# Substitutions in a nanobody against a Nonlabens nucleoid-associated protein

Target, the nucleoid-associated protein LY01_01296 from Nonlabens: MFGDMMGKLKETQAKVEETKNRMNTVLIDEQSSDGLLKVTVTASRQIKNVTVDPELLEDKEQLEDYLVMVTNKALAKAEEIYETEVAAVAKDGMPNIPGMDMFK

Starting nanobody (VHH): QVQLVESGGGLVQAGGTLKLSCAASGSNFIIKRMAWYRQAPGKQRELVASISDRGRIKYADSVKGRFTISKDNAENTLYLRMNSLKPEDTAVYYCKARVLADDDFHTYWGQGTQVTVSS

Backbone model:
């Protein structure tokens, strides 16, 4: 019993690390609702691509505002995905604790 | 949601003056840029003038020195004062607003107001 629990925890730690590394390759596309600016990031929050509609080049202040909004939206989504995926793997490998359900 | 309502169009003789207004209404939005566009029959819609929330103003070369864009932030109203009007200024004039709402940018257009300049 004790050795089985330690083995499962070690497997879970390895899966968590694998999941974190995989997040470097998971792509998230975000855009403004009008489609004028698109940003692609990894789930590890690295920016991979920015696509700008020529309309945004008409006004520097407009382009700057779009960049801030869409990039922050993309990074927030990336953070959510990263944390959800890592937590799901960690939770799946967590040992059952007798009586925990009775605290609902 | 933002609604734009233009007013002030009409028929005027060459050399005359008109003042267009565009009132923006709605809740929980921040105007980032407003602009006047125009479209003459058979032509593409073109920018006439724009103003940003930081006060940067741009004019099309064809109206520079004759038209003045301004805004009233308290009333969310955009104005276009058109002096020395020419028959070539005849078009439907549209108000455009780019706003920040719900952490995203949205673009709204008015229905337009007709300006006709007679010889």
């Amino acid at each position: 019993m004790f050795g089985d629990m330690m083995g499962k925890l070690k497997e879970t730690q390895a899966k968590v690390e694998e999941t974190k590394n995989r997040m470097n390759t998971v792509l998230i596309d975000e855009q403004s609702s009008d489609g004028l600016l698109k940003v692609t990031v990894t789930a590890s929050r690295q920016i991979k691509n920015v696509t700008v509609d020529p309309e945004l080049l008409e006004d520097k202040e407009q382009l700057e505002d779009y960049l801030v909004m869409v990039t922050n939206k993309a990074l927030a989504k990336a953070e959510e995905i990263y944390e959800t995926e890592v937590a799901a793997v960690a939770k799946d490998g967590m040992p059952n604790i007798p009586g925990m359900d009775m605290f609902k | 949601q933002v609604q734009l309502v233009e007013s002030g169009g009409g028929l005027v003789q060459a050399g005359g003056t008109l003042k267009l207004s565009c009132a923006a209404s709605g809740s929980n939005f921040i105007i980032k840029r407003m602009a006047w566009y125009r479209q003459a029959p058979g032509k593409q819609r073109e920018l006439v003038a724009s103003i940003s929330d930081r006060g940067r103003i741009k004019y099309a070369d064809s109206v520079k020195g004759r038209f003045t864009i301004s805004k009233d932030n308290a009333e969310n109203t955009l104005y276009l004062r058109m002096n020395s009007l020419k028959p070539e200024d005849t078009a439907v004039y549209y108000c455009k607003a780019r706003v920040l709402a719900d952490d995203d940018f949205h673009t709204y257009w008015g229905q337009g107001t007709q300006v006709t300049v007679s010889s």

The target site is largely helical and rich in acidic residues: Glu55, Glu58, Asp59, Glu61 and Asp65. Its helices also present Leu56, Gln62, Tyr66, Met69 and Lys73, while Gln31, on a strand, leads into a loop carrying Ser32, Ser33, Asp34 and Leu36.

All structures and binding effects here are computed, not measured. Residues are numbered sequentially along each chain, without an antibody scheme. Each mutant is made from the template, the best design so far. Initially that is the starting nanobody, which has no reliably predicted pose on the target.

## 1. Arg54Asn/Arg56Thr

Two CDR2 arginines become smaller and neutral. Is Arg54Asn/Arg56Thr worth keeping?

Not especially; predicted binding barely changes, and the template stays. Neither design settles on the target, so the result says little about these positions.

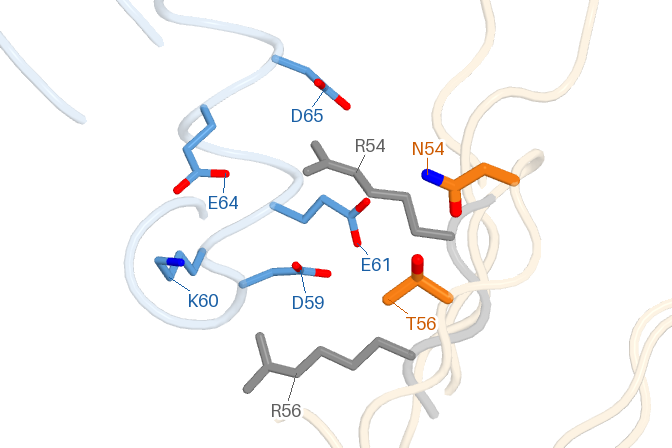
Arg54Asn/Arg56Thr near target Glu61, Glu64 and Asp65, with old side chains gray, new ones orange and target residues blue. These views use one predicted model apiece and draw its polar contacts as dashes; a bond that most other predictions lack is treated as absent in the text.

## 2. Arg98Ile/Thr107Ser

Neither of these CDR3 positions has an identifiable partner yet. Is the nanobody a worse binder after Arg98Ile/Thr107Ser?

No, it is predicted to bind far better and becomes the template. A defined pose appears, with Ile98 resting against target Gln62 and Tyr66, and Ser107 hydrogen-bonding to target Asp34. A compact hydrophobic residue probably suits that tyrosine's surroundings better than a long charged one, though either substitution could be responsible.

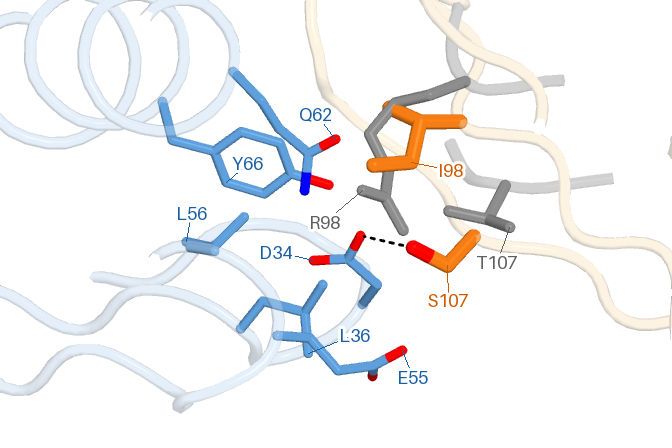
Arg98Ile/Thr107Ser with target Asp34, Gln62 and Tyr66.

## 3. Arg56Tyr/His106Asp

Binder Arg56 now forms a salt bridge with target Glu61, and His106 hydrogen-bonds to target Ser33. How does Arg56Tyr/His106Asp change binding?

It severely erodes predicted binding, leaving no dependable pose. Tyrosine cannot replace the charge pairing, and the new aspartate may be repelled by target Asp34.

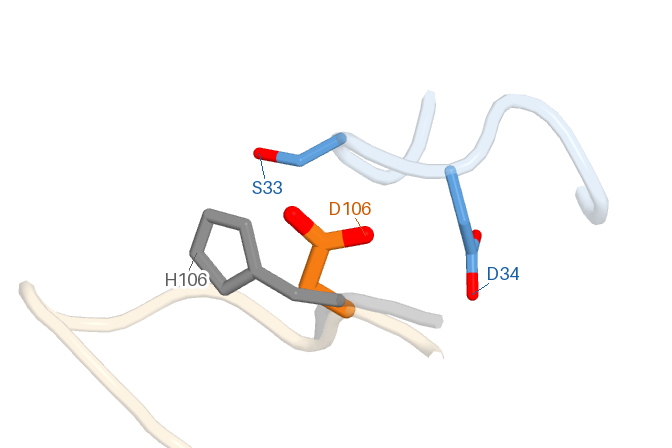
His106Asp beside target Ser33 and Asp34.

## 4. Ser52Tyr/His106Leu

In CDR2, Ser52 only grazes target Asp59 and Glu61, while CDR3's His106 bonds to target Ser33. Should Ser52Tyr/His106Leu be a priority?

No; computed binding falls steeply, and the nanobody's placement becomes uncertain. Tyrosine may be too bulky for the serine's space, and leucine's side chain cannot hydrogen-bond, but their effects cannot be separated.

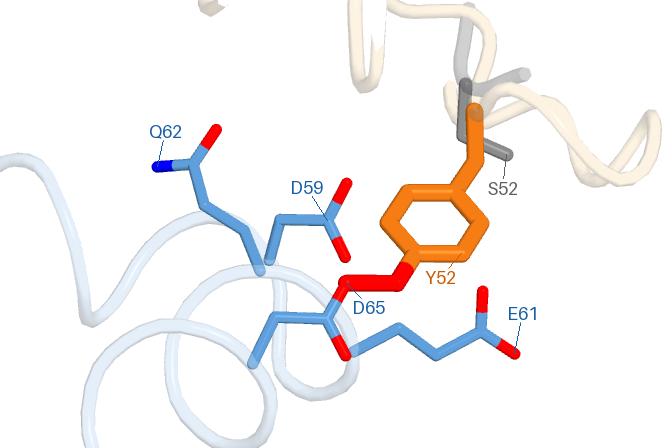
Ser52Tyr with target Asp59, Glu61, Gln62 and Asp65.

## 5. Asn28Asp/Ala101Arg

Asn28 in CDR1 and Ala101 in CDR3 make no lasting contact with the target. Could Asn28Asp/Ala101Arg give a tighter hold?

No, the modelled hold stays similar, and the template is unchanged. The new residues find no steady partners either, suggesting that charge matters little at these positions.

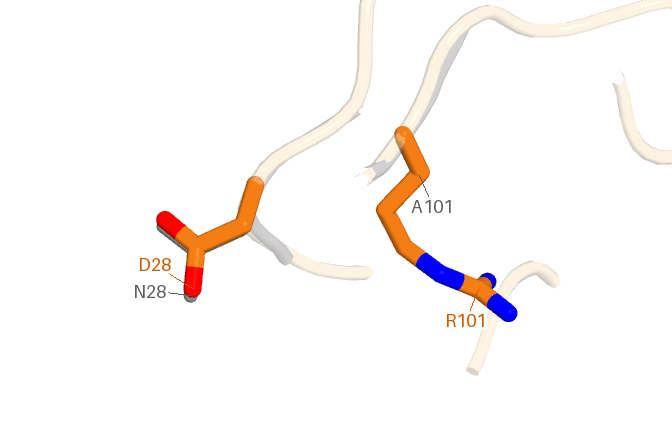
Asn28Asp/Ala101Arg, with no target residue near enough to draw.

## 6. Arg54Ser/Ile98Thr/Ser107Val

Binder Arg54 forms salt bridges with target Glu61 and Asp65, Ile98 lies against target Gln62 and Tyr66, and Ser107 bonds to target Asp34. What is the verdict on Arg54Ser/Ile98Thr/Ser107Val?

Unfavorable: much weaker predicted binding, without a clear pose. The mutant gives up a positive charge, hydrophobic surface and a hydrogen-bonding hydroxyl, any of which could matter.

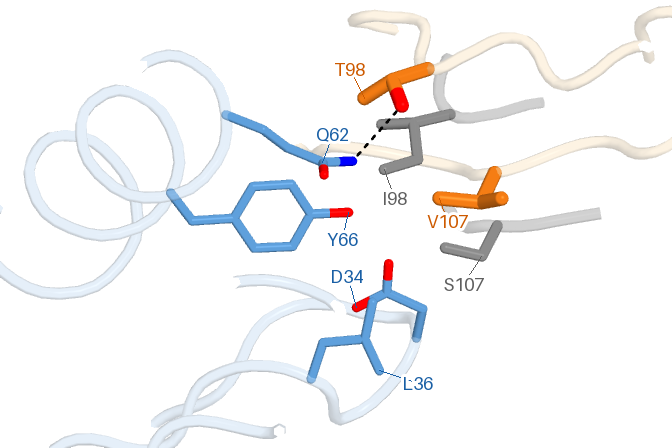
Ile98Thr/Ser107Val with target Asp34, Leu36, Gln62 and Tyr66.

## 7. Arg54Ala/Ile98Lys/Asp104Ser

CDR3's Asp104 touches target Ser33 and Met69 and pairs with target Lys73. Binder Arg54 meets target Glu61 and Asp65, and Ile98 meets target Gln62 and Tyr66. Would Arg54Ala/Ile98Lys/Asp104Ser be worth adopting?

No, computed binding declines sharply, and no trustworthy pose remains. Besides forfeiting salt bridges, the mutant returns a long cation to position 98, which may recreate a problem of the starting arginine.

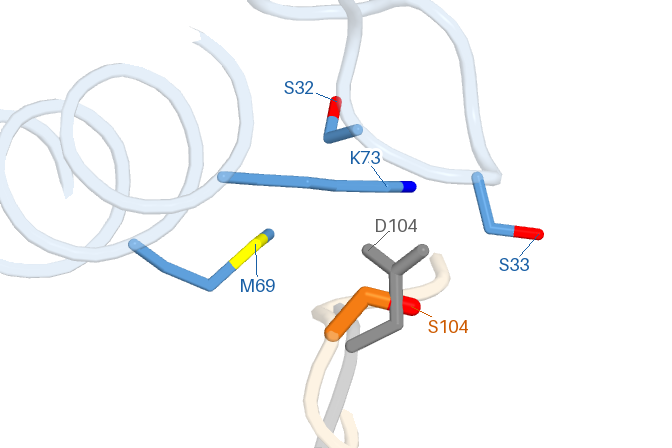
Asp104Ser, overlaid on the template's pose, with target Ser32, Ser33, Met69 and Lys73.

## 8. Asp53Pro/Asp104Asn

CDR2's Asp53 has no regular partner, whereas binder Asp104 bonds to the backbone of target Ser33 and pairs with target Lys73. Does Asp53Pro/Asp104Asn make a worse binder?

No, it is expected to bind far better, and it becomes the template. Pro53 nestles against target Glu61 and Gln62, and the binder's Arg54 backbone gains a hydrogen bond to that glutamate. Asn104 loses the salt bridge but bonds to both backbone and side chain of target Ser33, while touching target Ser32 and Met69. Shedding negative charge near an acidic surface plausibly helps, and proline may steady CDR2; neither substitution is tested alone.

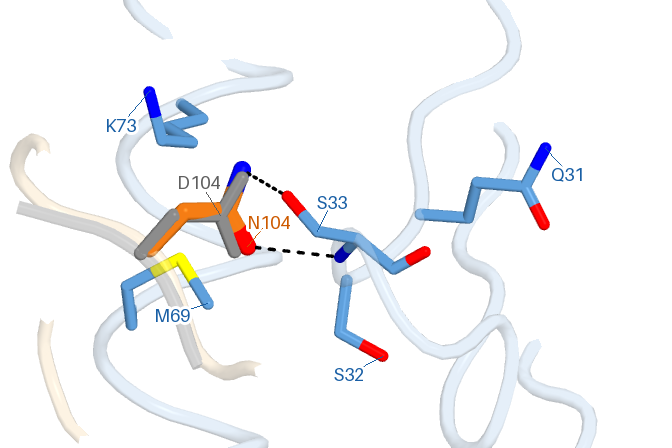
Asp104Asn with target Ser32, Ser33, Met69 and Lys73.

## 9. Ile98Ser/Asn104Gln/Phe105Arg

CDR3's Phe105 sits against target Asp65, Tyr66 and Met69 and makes backbone hydrogen bonds with target Ser33 and Asp34. Binder Ile98 shares that tyrosine, and Asn104 that serine. What does Ile98Ser/Asn104Gln/Phe105Arg do to binding?

It greatly weakens predicted binding, and the pose is no longer defined. The likely cost is the loss of hydrophobic cover for target Tyr66 and Met69, though the longer glutamine may also fit poorly.

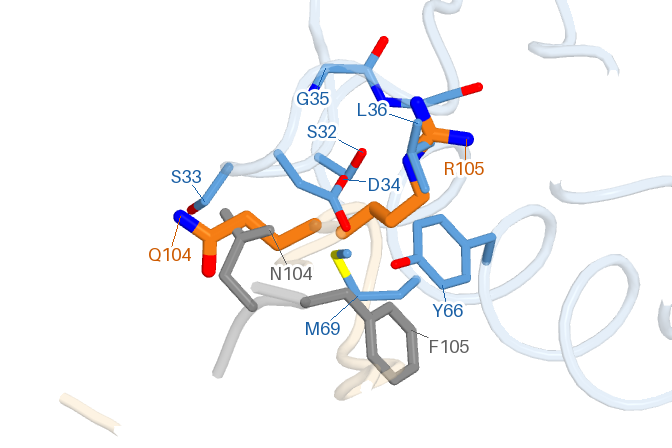
Asn104Gln/Phe105Arg, overlaid on the template's pose, with target Ser33, Asp34, Tyr66 and Met69.

## 10. Arg56Thr/Phe105Val

Binder Arg56 pairs with target Glu61, and Phe105 covers target Asp65, Tyr66 and Met69. Does Arg56Thr/Phe105Val deserve priority?

No; modelled binding drops heavily, with no convincing placement. Valine is hydrophobic but probably too short to replace the ring, and threonine cannot form the salt bridge.

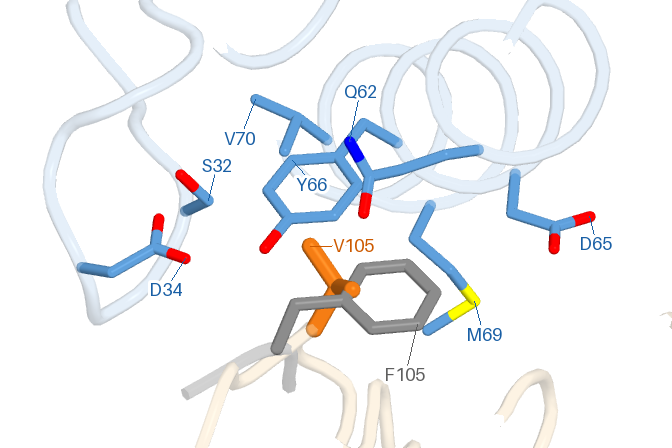
Phe105Val with target Asp65, Tyr66 and Met69.

## 11. Arg54His/Lys96Arg/Ser107Asp

Lys96 in CDR3 forms a salt bridge with target Glu55. Binder Arg54 pairs with target Glu61 and Asp65, and Ser107 bonds to target Asp34. Could Arg54His/Lys96Arg/Ser107Asp tighten the hold?

No, the predicted hold is far looser and the pose unresolved. Position 96 keeps its charge, so likelier causes are the mostly neutral histidine and an aspartate placed against target Asp34.

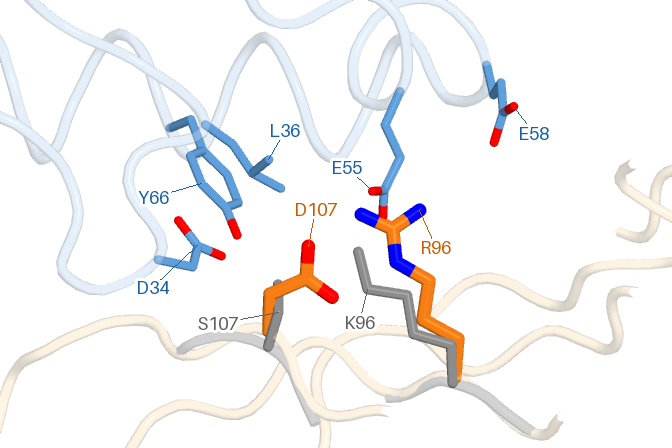
Lys96Arg/Ser107Asp, overlaid on the template's pose, with target Asp34, Glu55 and Glu58.

## 12. Lys32His/Arg56Ile/Phe105Leu

CDR1's Lys32 brushes target Gln62 and Asp65. Binder Arg56 pairs with target Glu61, and Phe105 spans the target's loop and helix. How does Lys32His/Arg56Ile/Phe105Leu fare?

Unfavorably: computed binding is weaker, and the pose shifts. His32 hydrogen-bonds to target Asp65, but Ile56 loses touch. Leu105 retains target Ser33, Tyr66 and Met69 while releasing Asp34 and Asp65, so leucine seems only a partial stand-in for the ring. Binder Arg33 trades its salt bridges with target Glu58 and Asp59 for one with Asp65, and binder Arg45 picks up target Glu58, apparently without making up the loss.

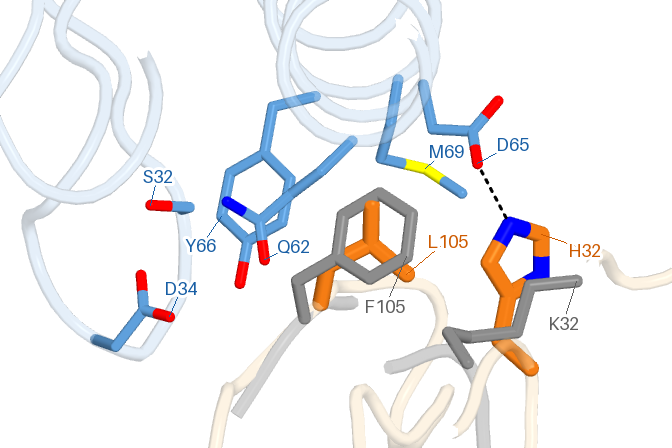
Lys32His/Phe105Leu with target Gln62, Asp65, Tyr66 and Met69.

## 13. Arg56Asn/His106Ser

Binder Arg56 bridges to target Glu61, and His106 leans on target Ser33. Is Arg56Asn/His106Ser worth keeping?

No, predicted binding declines greatly. Asn56 hydrogen-bonds to target Glu61, and Ser106 only skims target Ser33 and Asp34. A neutral hydrogen bond may be a poor exchange for a salt bridge, and serine offers less surface for packing.

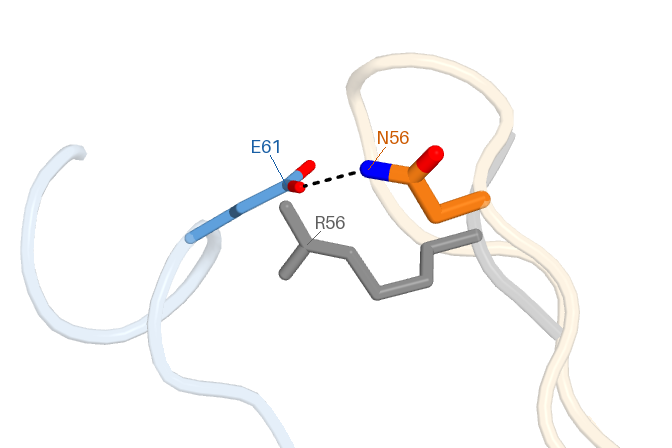
Arg56Asn beside target Glu61.

## 14. Arg33Ile/Arg54Tyr

CDR1's Arg33 forms salt bridges with target Glu58 and Asp59, as binder Arg54 does with target Glu61 and Asp65. Is Arg33Ile/Arg54Tyr a worse binder than the template?

Yes, it is predicted to bind far worse. Ile33 preserves packing with target Asp59 and Gln62, but Tyr54 has no stable contact. Binder Tyr37 and Ser52 also lose hydrogen bonds to target Glu58 and Glu61, respectively, and Pro53 parts from the latter. Packing alone seems insufficient on this acidic stretch.

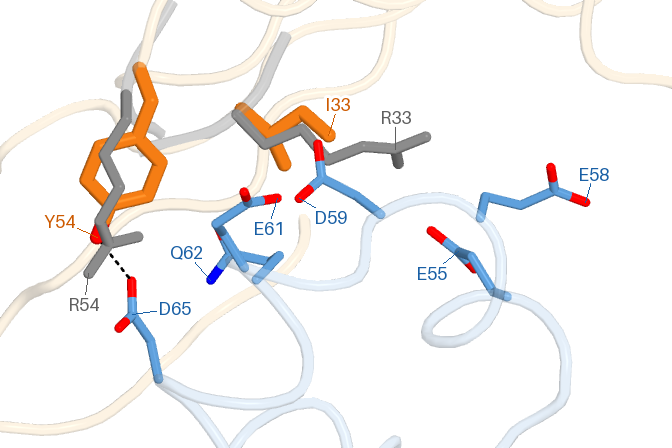
Arg33Ile/Arg54Tyr with target Glu58, Asp59, Glu61 and Asp65.

## 15. Ser52Gly/Leu100Phe/His106Phe

Binder Ser52 hydrogen-bonds to target Glu61, CDR3's Leu100 has no consistent contact, and His106 rests on target Ser33. How does Ser52Gly/Leu100Phe/His106Phe affect binding?

It boosts predicted binding, and the mutant becomes the template. Phe106 lies against target Ser33, while Phe100 and Gly52 lightly touch target Met69 and Asp59, respectively. Target Glu61 loses its hydrogen bonds to binder position 52 and the Arg54 backbone, and its packing with Arg56. These contacts do not explain the gain.

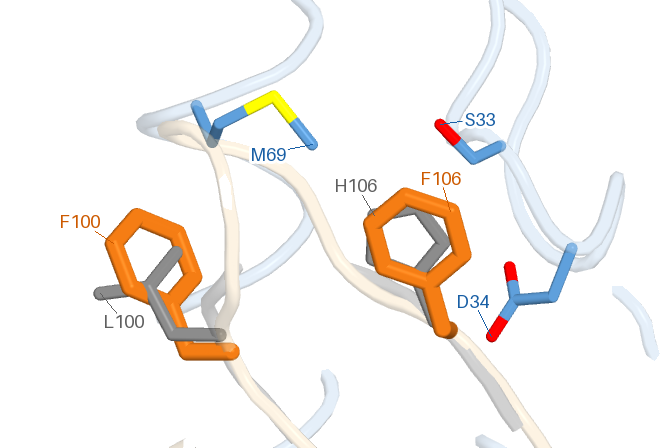
Leu100Phe/His106Phe with target Ser33, Asp34 and Met69.

## 16. Arg33Asn/Asn104Lys

Binder Arg33 now pairs with target Glu55, Glu58 and Asp59, and Asn104 hydrogen-bonds to target Ser33. Should Arg33Asn/Asn104Lys be prioritized?

No; computed binding falls a long way. Asn33 manages only a hydrogen bond to target Asp59. Lys104 touches target Ser33 without bonding, and binder Phe105 loses its backbone bond there. Binder Arg54 gains a salt bridge to target Glu64, but Arg56 loses its own. Positive charge appears more useful facing the acidic cluster than the serine loop.

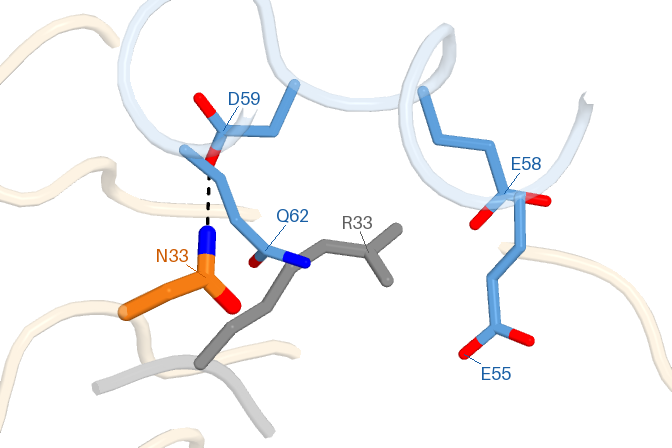
Arg33Asn with target Glu55, Glu58, Asp59 and Gln62.

## 17. Lys58Asn/Ile98Ser/Asn104Asp

CDR2's Lys58 hydrogen-bonds to the backbone of target Glu58. Binder Ile98 contacts target Gln62 and Tyr66, and Asn104 contacts target Ser32, Ser33 and Met69. Could Lys58Asn/Ile98Ser/Asn104Asp give a firmer hold?

No, the modelled hold is much looser. Asn58 scarcely reaches target Glu58, Ser98 hydrogen-bonds to target Gln62 and Tyr66, and Asp104 regains target Lys73 but leaves Ser32 and Met69. Binder Lys32 gains a salt bridge, while Arg33 and Arg56 lose theirs to target Asp59 and Glu61, respectively. The new polar contacts apparently cannot offset the lost packing and charge pairs.

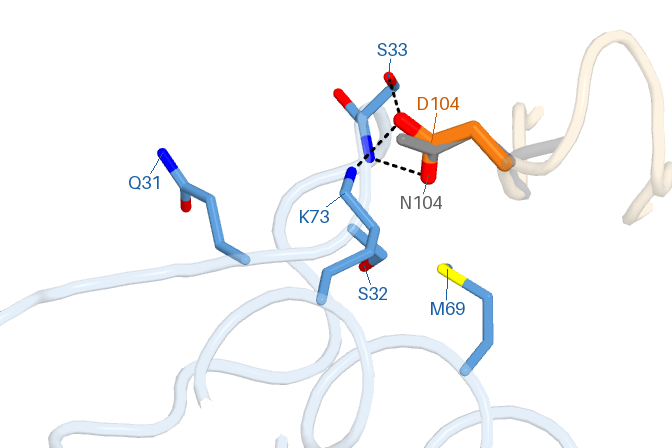
Asn104Asp with target Ser32, Ser33, Met69 and Lys73.

## Which design comes out best?

Mutant 15 does, with far better predicted binding than the start and a confidently modelled interface. It carries Ser52Gly/Asp53Pro/Arg98Ile/Leu100Phe/Asp104Asn/His106Phe/Thr107Ser.

Final sequence: QVQLVESGGGLVQAGGTLKLSCAASGSNFIIKRMAWYRQAPGKQRELVASIGPRGRIKYADSVKGRFTISKDNAENTLYLRMNSLKPEDTAVYYCKAIVFADDNFFSYWGQGTQVTVSS

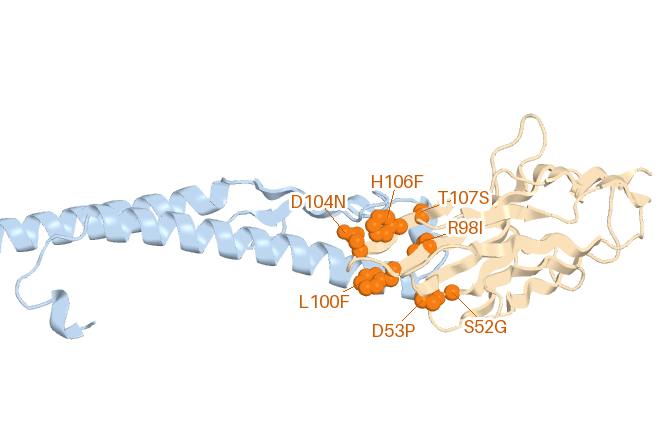
The final complex, with the target pale blue, the binder pale orange and side chains that differ from the start as orange spheres.

## What does this target want from a binder?

The predictions favor positive side chains facing the target's acidic stretch from Glu55 to Asp65, supplied by binder Arg33, Arg54, Arg56 and Lys96. Binder Lys58 and framework residues Tyr37 and Leu47 add support around target Glu58.

They also favor hydrophobic packing on the target helix, through binder Pro53, Ile98 and the ring of Phe105. At the target's Ser32–Asp34 loop, they prefer the small, neutral hydrogen-bonding side chains of binder Asn104 and Ser107, alongside Phe105's backbone. Gly52, Phe100 and Phe106 are favored as a set, for unclear reasons.

The predictions argue against removing the binder's interface arginines, putting polar or charged residues at 98, shrinking or charging 105, adding bulk at 52, or placing acids at 104, 106 or 107. Because every mutant combines substitutions, each of these single-position preferences remains an inference.